# Mutating a minibinder against a cyanobacterial PIN domain

The target is a PIN domain-containing protein from Cyanobacteriota.

Target sequence: MRLLIDTHVFIWLNETPDRIPQQTIALLSNPDNELLLSLVSVWEMQIKIQLGKLQLQNPLQDILRTQQSVNDLQILSIELSHIWALEGLPNHHRDPFDRLLIALTIATQLSIVSADSKFDRYSIEQLW

Starting binder: MRELPERMARFNARRHVALIRRREPERYAAIRRAEPEQKAELAPGTVDVSPRTIAIFLELVRQ

In silico complex, binder last:
Amino acid sequence: MRLLIDTHVFIWLNETPDRIPQQTIALLSNPDNELLLSLVSVWEMQIKIQLGKLQLQNPLQDILRTQQSVNDLQILSIELSHIWALEGLPNHHRDPFDRLLIALTIATQLSIVSADSKFDRYSIEQLW
Amino acid sequence: MRELPERMARFNARRHVALIRRREPERYAAIRRAEPEQKAELAPGTVDVSPRTIAIFLELVRQ
């Protein structure tokens, strides 16, 4: 499966992984599953770090490089088609990072790994 | 890379062992046959991986 990791899950995986259910850790550890992280999430984390709202034990750049080399993490680019998908998106979320991430998930037909209960309101596959 | 929390190091090591075992079975077998000193040299790129992750990787491969 191709698994899109939401921003909070990526942060927990690197800082407080015991907050992630064992079944979700098993999904992420399975070598048959491709791990994807959107540039939307990378951009959100960078903003929060510079605002002092997120602290990581290692630089974000180093964390991403390690995940790419060790665990085959794929960084998913943002495409115009992802942005156009916002036009049909219902207004259940207000955070622009979350909205673009959801639109991207719909447009790509990926499964998203997320604890966010509001994702039930969209036609997406959520795993947790 | 600075020292990772143990649980993150364990996740990295477990997924990495699983990836090698699934995708590179001959490399996995070679790592298992190597002497302990040689196992450290065969571990995933040490430049990008914390010492704790390497230690857990070697433990998992020994099993």

All structures and binding changes here come from computational modelling of the interface, and none is measured.

Design 1. Problem: Should I prioritize P44->F when choosing which binders to make? Solution: Yes, predicted binding rises. P44, in the binder's third helix, has no lasting contact with the target, whereas F44 rests against target V70. The larger ring plausibly covers a nonpolar side chain that proline cannot reach. Elsewhere, binder R7 gains hydrogen bonds to the backbone of target P17 and I20, while binder D48 loses its salt bridge to target R65. This design becomes the current lead.

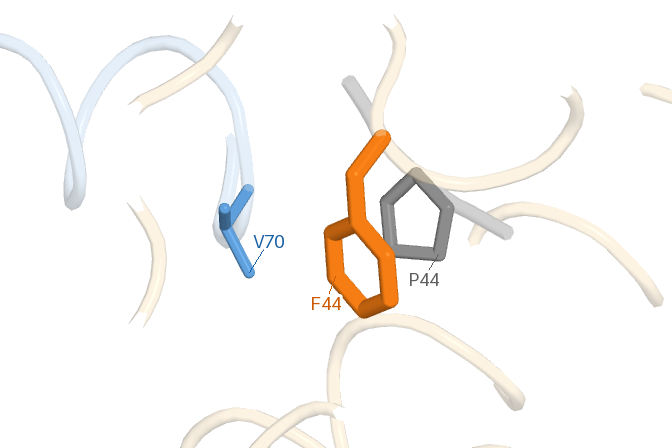
P44->F beside target V70, with the old side chain gray, the new one orange and the target blue. Dashes in these pictures mark polar contacts in a single prediction; some don't hold up in repeat predictions, and the text doesn't count them.

Design 2. Problem: Is modelled complex formation favoured or disfavoured by R2->W + M8->N + N12->T? Solution: It is favoured in the prediction. In the binder's first helix, M8 lies against target L13 and N14, while the polar N8 leaves L13 and hydrogen-bonds to N14. Binder T12 keeps the hydrogen bond to target Q67 and now reaches N71 through its own backbone. In the binder's opening loop, W2 gives up arginine's hold on target N58. No single mutation can take the credit, and all three pass into the current lead.

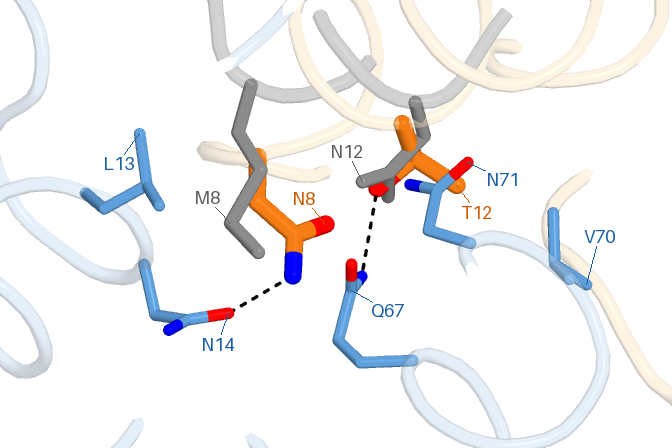
M8->N and N12->T near target L13, N14, Q67 and N71.

Design 3. Problem: Does N8->Q + F11->W + R15->Y reduce the binder's predicted affinity? Solution: Yes, it reduces the computed affinity sharply. In the current lead, N8 bonds to target N14, F11 sits against target L13 and L28, and R15 hydrogen-bonds to the backbone of target L28, N30, N33 and N71. The variant cannot be placed reliably, so its contacts are unknown. Tyrosine's inability to reproduce arginine's bonds is a likely cause, though the other mutations may contribute.

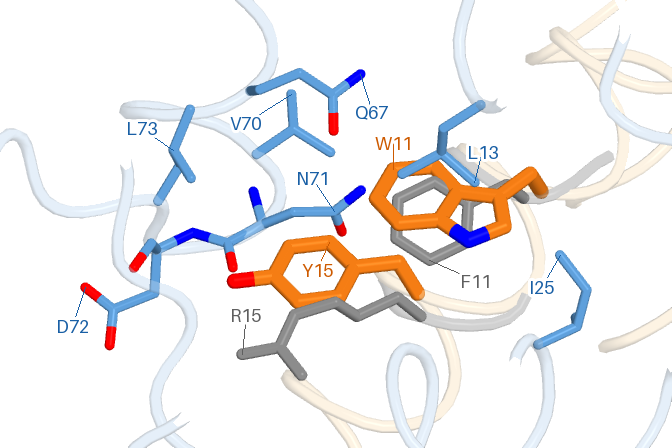
R15->Y and F11->W overlaid on the earlier pose, near target L13, I25, N71 and D72.

Design 4. Problem: In deciding which designs to keep, should we expect W2->K to bind worse than the current lead? Solution: No, it is expected to bind about as well. Neither tryptophan nor lysine at this loop position engages the target steadily here, which may explain why such different side chains perform alike. The current lead keeps W2.

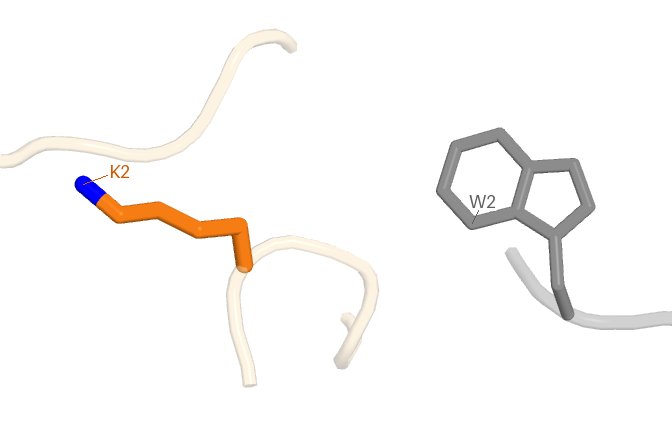
W2->K with the old binder overlaid on the new pose and no target residue near enough to draw.

Design 5. Problem: True or false: N8->S + T12->N weakens predicted binding. Solution: False; modelled binding barely shifts. Binder S8 bonds to the backbone of target L13 in place of N14, and binder N12 bonds to target Q67 and N71. Both helix positions seem to accept more than one small polar side chain. Neither mutation is adopted here.

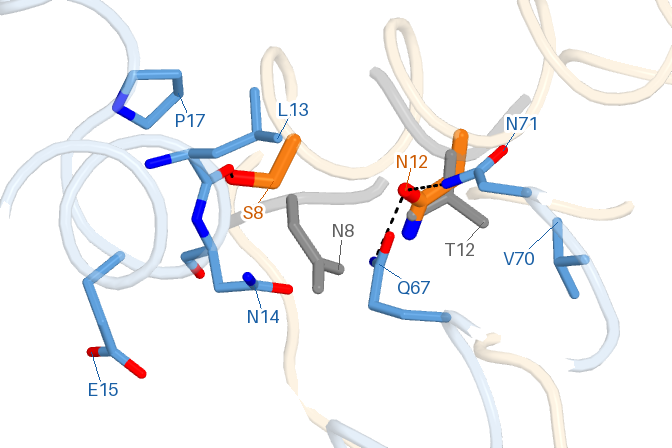
N8->S and T12->N among target L13, N14, Q67 and N71.

Design 6. Problem: Is R15->V predicted to make this a weaker binder? Solution: Yes, the prediction is far weaker. Besides bonding to the target backbone, binder R15 lies along target S29, L35 and N71. Valine is short and has no side-chain hydrogen-bond donor, and no dependable bound arrangement emerges. This lone mutation shows that R15 matters, probably because its long arm brings a guanidinium group to backbone carbonyls. The current lead stands.

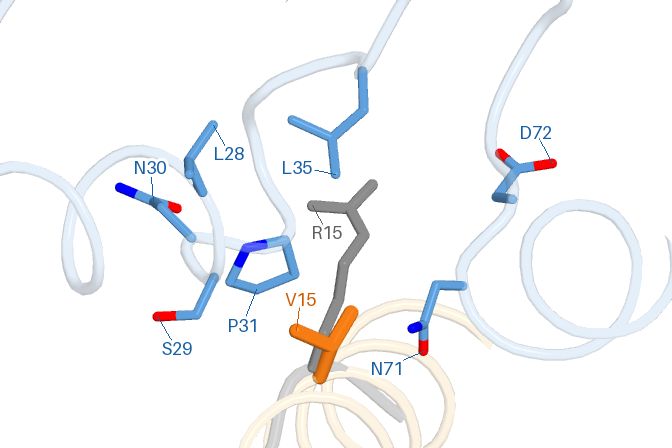
R15->V facing target L28, S29, N30, L35 and N71.

Design 7. Problem: Does N8->S deserve priority among binders to make? Solution: There is no particular reason, as predicted binding is essentially unchanged. Binder S8 stays against target N14 and bonds to the backbone of L13 and N14, apparently a fair exchange for asparagine's bond. Binder R7 meanwhile leaves target E15 and Q57 for P17. The current lead is unchanged.

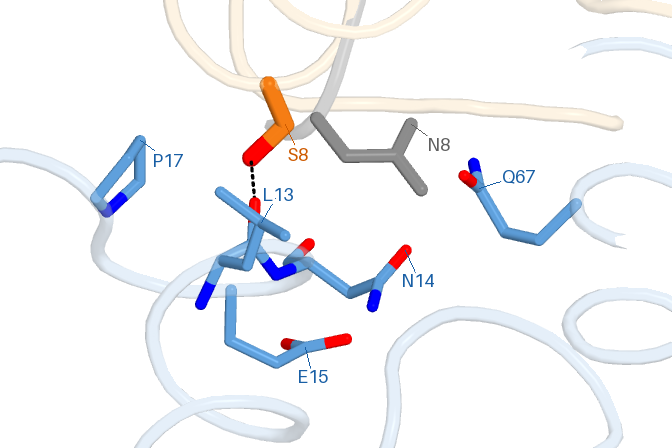
N8->S beside target L13, N14, E15 and P17.

Design 8. Problem: Does R7->A favour or disfavour the modelled complex? Solution: Neither; predicted formation is about the same. R7, in the binder's first helix, forms a salt bridge with target E15 and leans on Q57. A7 loses the charge pair but still touches E15, and its backbone bonds to Q57. The salt bridge therefore seems to add little. The mutation is not carried forward.

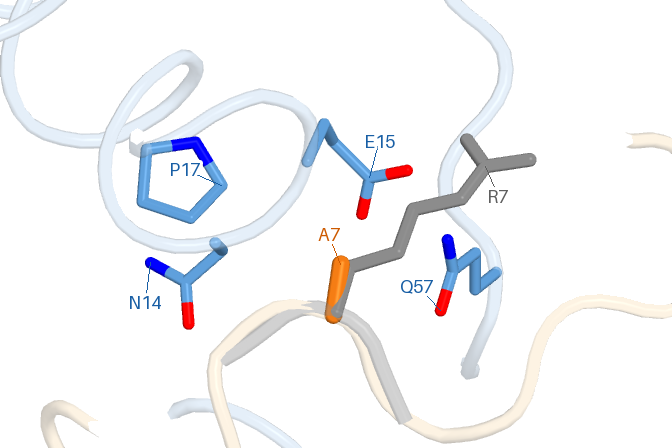
R7->A near target E15, P17 and Q57.

Design 9. Problem: Does N8->T + F11->N + D48->P lower computed affinity? Solution: Yes, the predicted drop is large. The binder shifts on the target: T8 meets target P17 instead of N14, and N11 touches target S29 instead of L13 and L28. In a binder loop, D48 only grazes target T66, while P48 bonds to it through the backbone and contacts target D62. Removing an aromatic ring from the leucines is a plausible cause, but it is not isolated. The current lead remains.

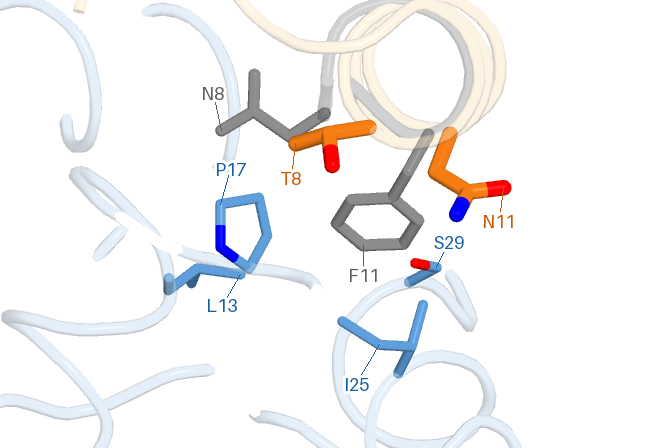
F11->N and N8->T near target L13, P17, I25 and S29, with the old binder overlaid on the new pose.

Design 10. Problem: Should the F11->N + R22->K variant be expected to bind worse than the current lead? Solution: Yes, it is predicted to be far worse. Binder K22, further along the first helix, preserves the salt bridge to target D32 but loses contact with P31. Binder N11 again abandons target L13 and L28 for S29, and the binder again moves. The parallel with design 9 suggests that a small amide suits this nonpolar patch poorly. Both mutations are dropped.

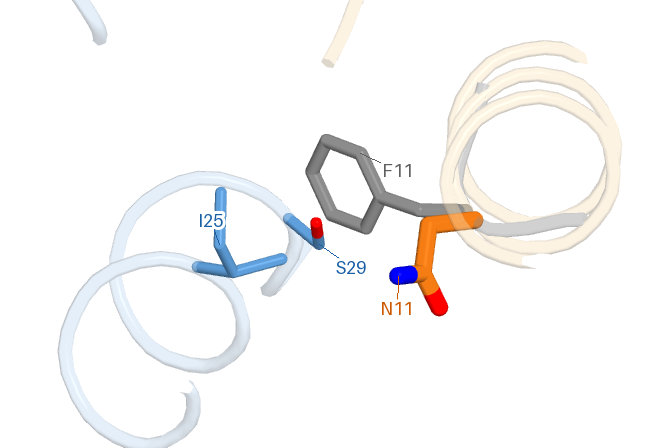
F11->N near target I25 and S29, with the old binder overlaid on the new pose.

Design 11. Problem: True or false: R7->H gives a weaker binder in the model. Solution: False; predicted binding hardly moves. Binder H7 still lies against target E15 and Q57, without the salt bridge. As with alanine, a full positive charge seems dispensable here. The current lead retains R7.

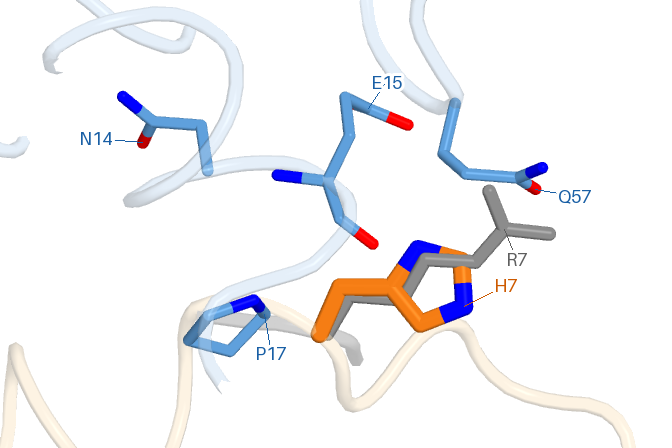
R7->H beside target E15, P17 and Q57.

Design 12. Problem: Is P5->A + H16->I + L19->K expected to weaken binding? Solution: Yes, modelled binding is much weaker. In the current lead, loop residue P5 only brushes target Q57, but in the first helix H16 hydrogen-bonds with target V70 and N71, and L19 rests on target P31 and N71. The variant's position on the target is uncertain. Isoleucine lacks histidine's polar ring and lysine puts charge into a packing site, so either could be responsible. None of these mutations is kept.

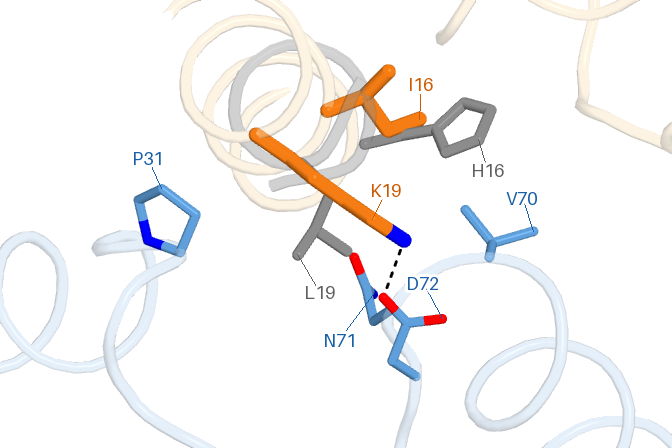
H16->I and L19->K near target P31, V70, N71 and D72.

Design 13. Problem: Should I prioritize making W2->K + N8->S? Solution: Yes, computed binding rises. Unlike W2, binder K2 engages target N58, using a backbone hydrogen bond. Binder S8 replaces asparagine's bond to target N14 with bonds to the backbone of L13 and N14. Binder M1 also settles against target N58, I63 and T66, while binder R7 leaves target E15 and Q57. Neither mutation helps alone (designs 4 and 7), so together they may seat the opening loop better. Both join the current lead.

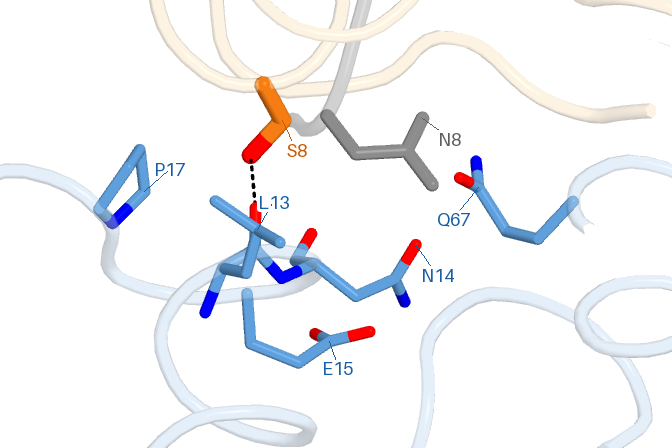
N8->S among target L13, N14, P17 and Q67.

Design 14. Problem: Is predicted complex formation favoured or disfavoured by F11->Y + T12->N + R22->Q? Solution: Neither; it is modelled as about equal. Binder Y11 keeps phenylalanine's contacts with target L13, L28 and S29, consistent with the ring being what counts. Binder N12 bonds to target N71 as well as Q67. Binder Q22 stays on target P31 and trades the salt bridge with D32 for a hydrogen bond. Small gains and losses could be cancelling, and the current lead holds.

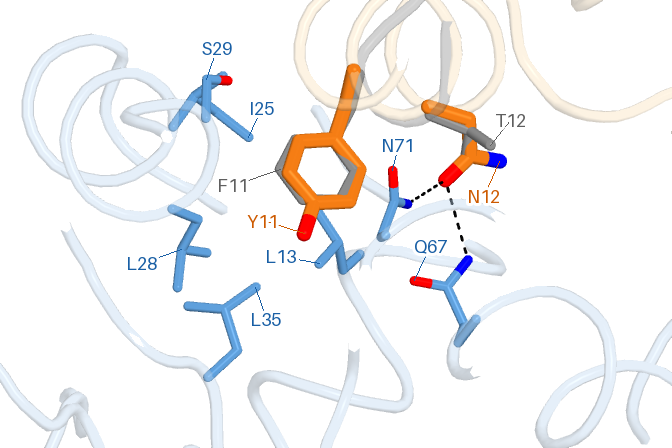
F11->Y and T12->N near target L13, L28, S29, Q67 and N71.

Design 15. Problem: Does P5->S + F11->M reduce expected affinity? Solution: Yes, predicted affinity falls. Binder M11 reaches target L13 but no longer L28 or S29, suggesting that a flexible chain covers this patch less well than a ring. Binder P5 lies against target E15 and P17, whereas S5 only skims P17 and Q57. Either loss may matter, and neither mutation is retained.

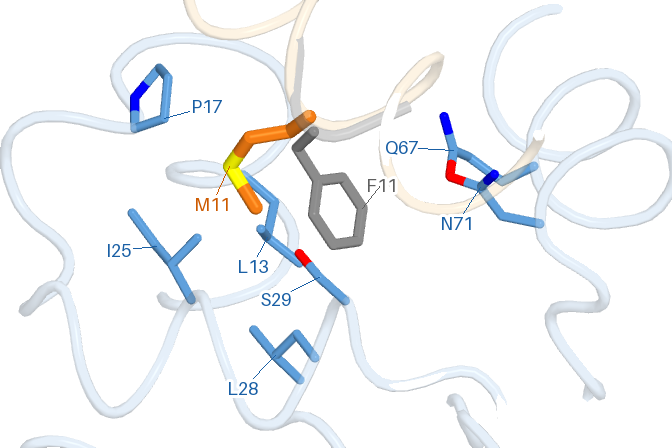
F11->M facing target L13, I25, L28 and S29.

Design 16. Problem: When choosing what to keep, should we expect R15->N + F44->T to bind worse than the current lead? Solution: Yes, far worse by prediction. No trustworthy placement is found for the variant. Asparagine is probably too short to span the target backbone sites that binder R15 links, and threonine offers target V70 less nonpolar surface than binder F44. Design 6 suggests that losing R15 could suffice. The current lead stays.

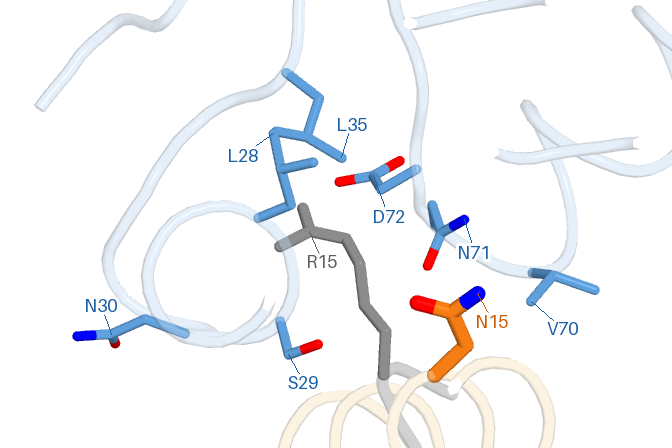
R15->N near target L28, N30, L35 and N71.

The best overall is design 13, which carries R2->K + M8->S + N12->T + P44->F relative to the start and is predicted to bind far better.

Final binder: MKELPERSARFTARRHVALIRRREPERYAAIRRAEPEQKAELAFGTVDVSPRTIAIFLELVRQ

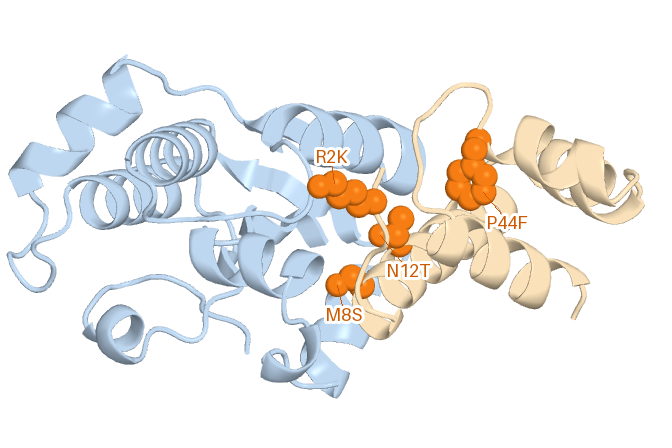
The final complex, with the target pale blue, the binder pale orange and side chains that differ from the start as orange spheres.

The predictions favour a binder anchored by its first helix, with arginine at position 15 to bond to the target backbone and phenylalanine, or perhaps tyrosine, at 11 to cover target L13, L28 and S29. They also favour F44 against target V70, small polar side chains at binder positions 8 and 12, and K2 paired with S8. Binder H16 and L19 are prudent to keep, although their separate contributions are unresolved.

Binder position 7 tolerates alanine or histidine, and 22 appears to accept glutamine, so neither salt bridge looks essential. The changes to avoid, on these predictions, are replacing binder R15, removing the ring at 11, and introducing A5, I16 and K19 together.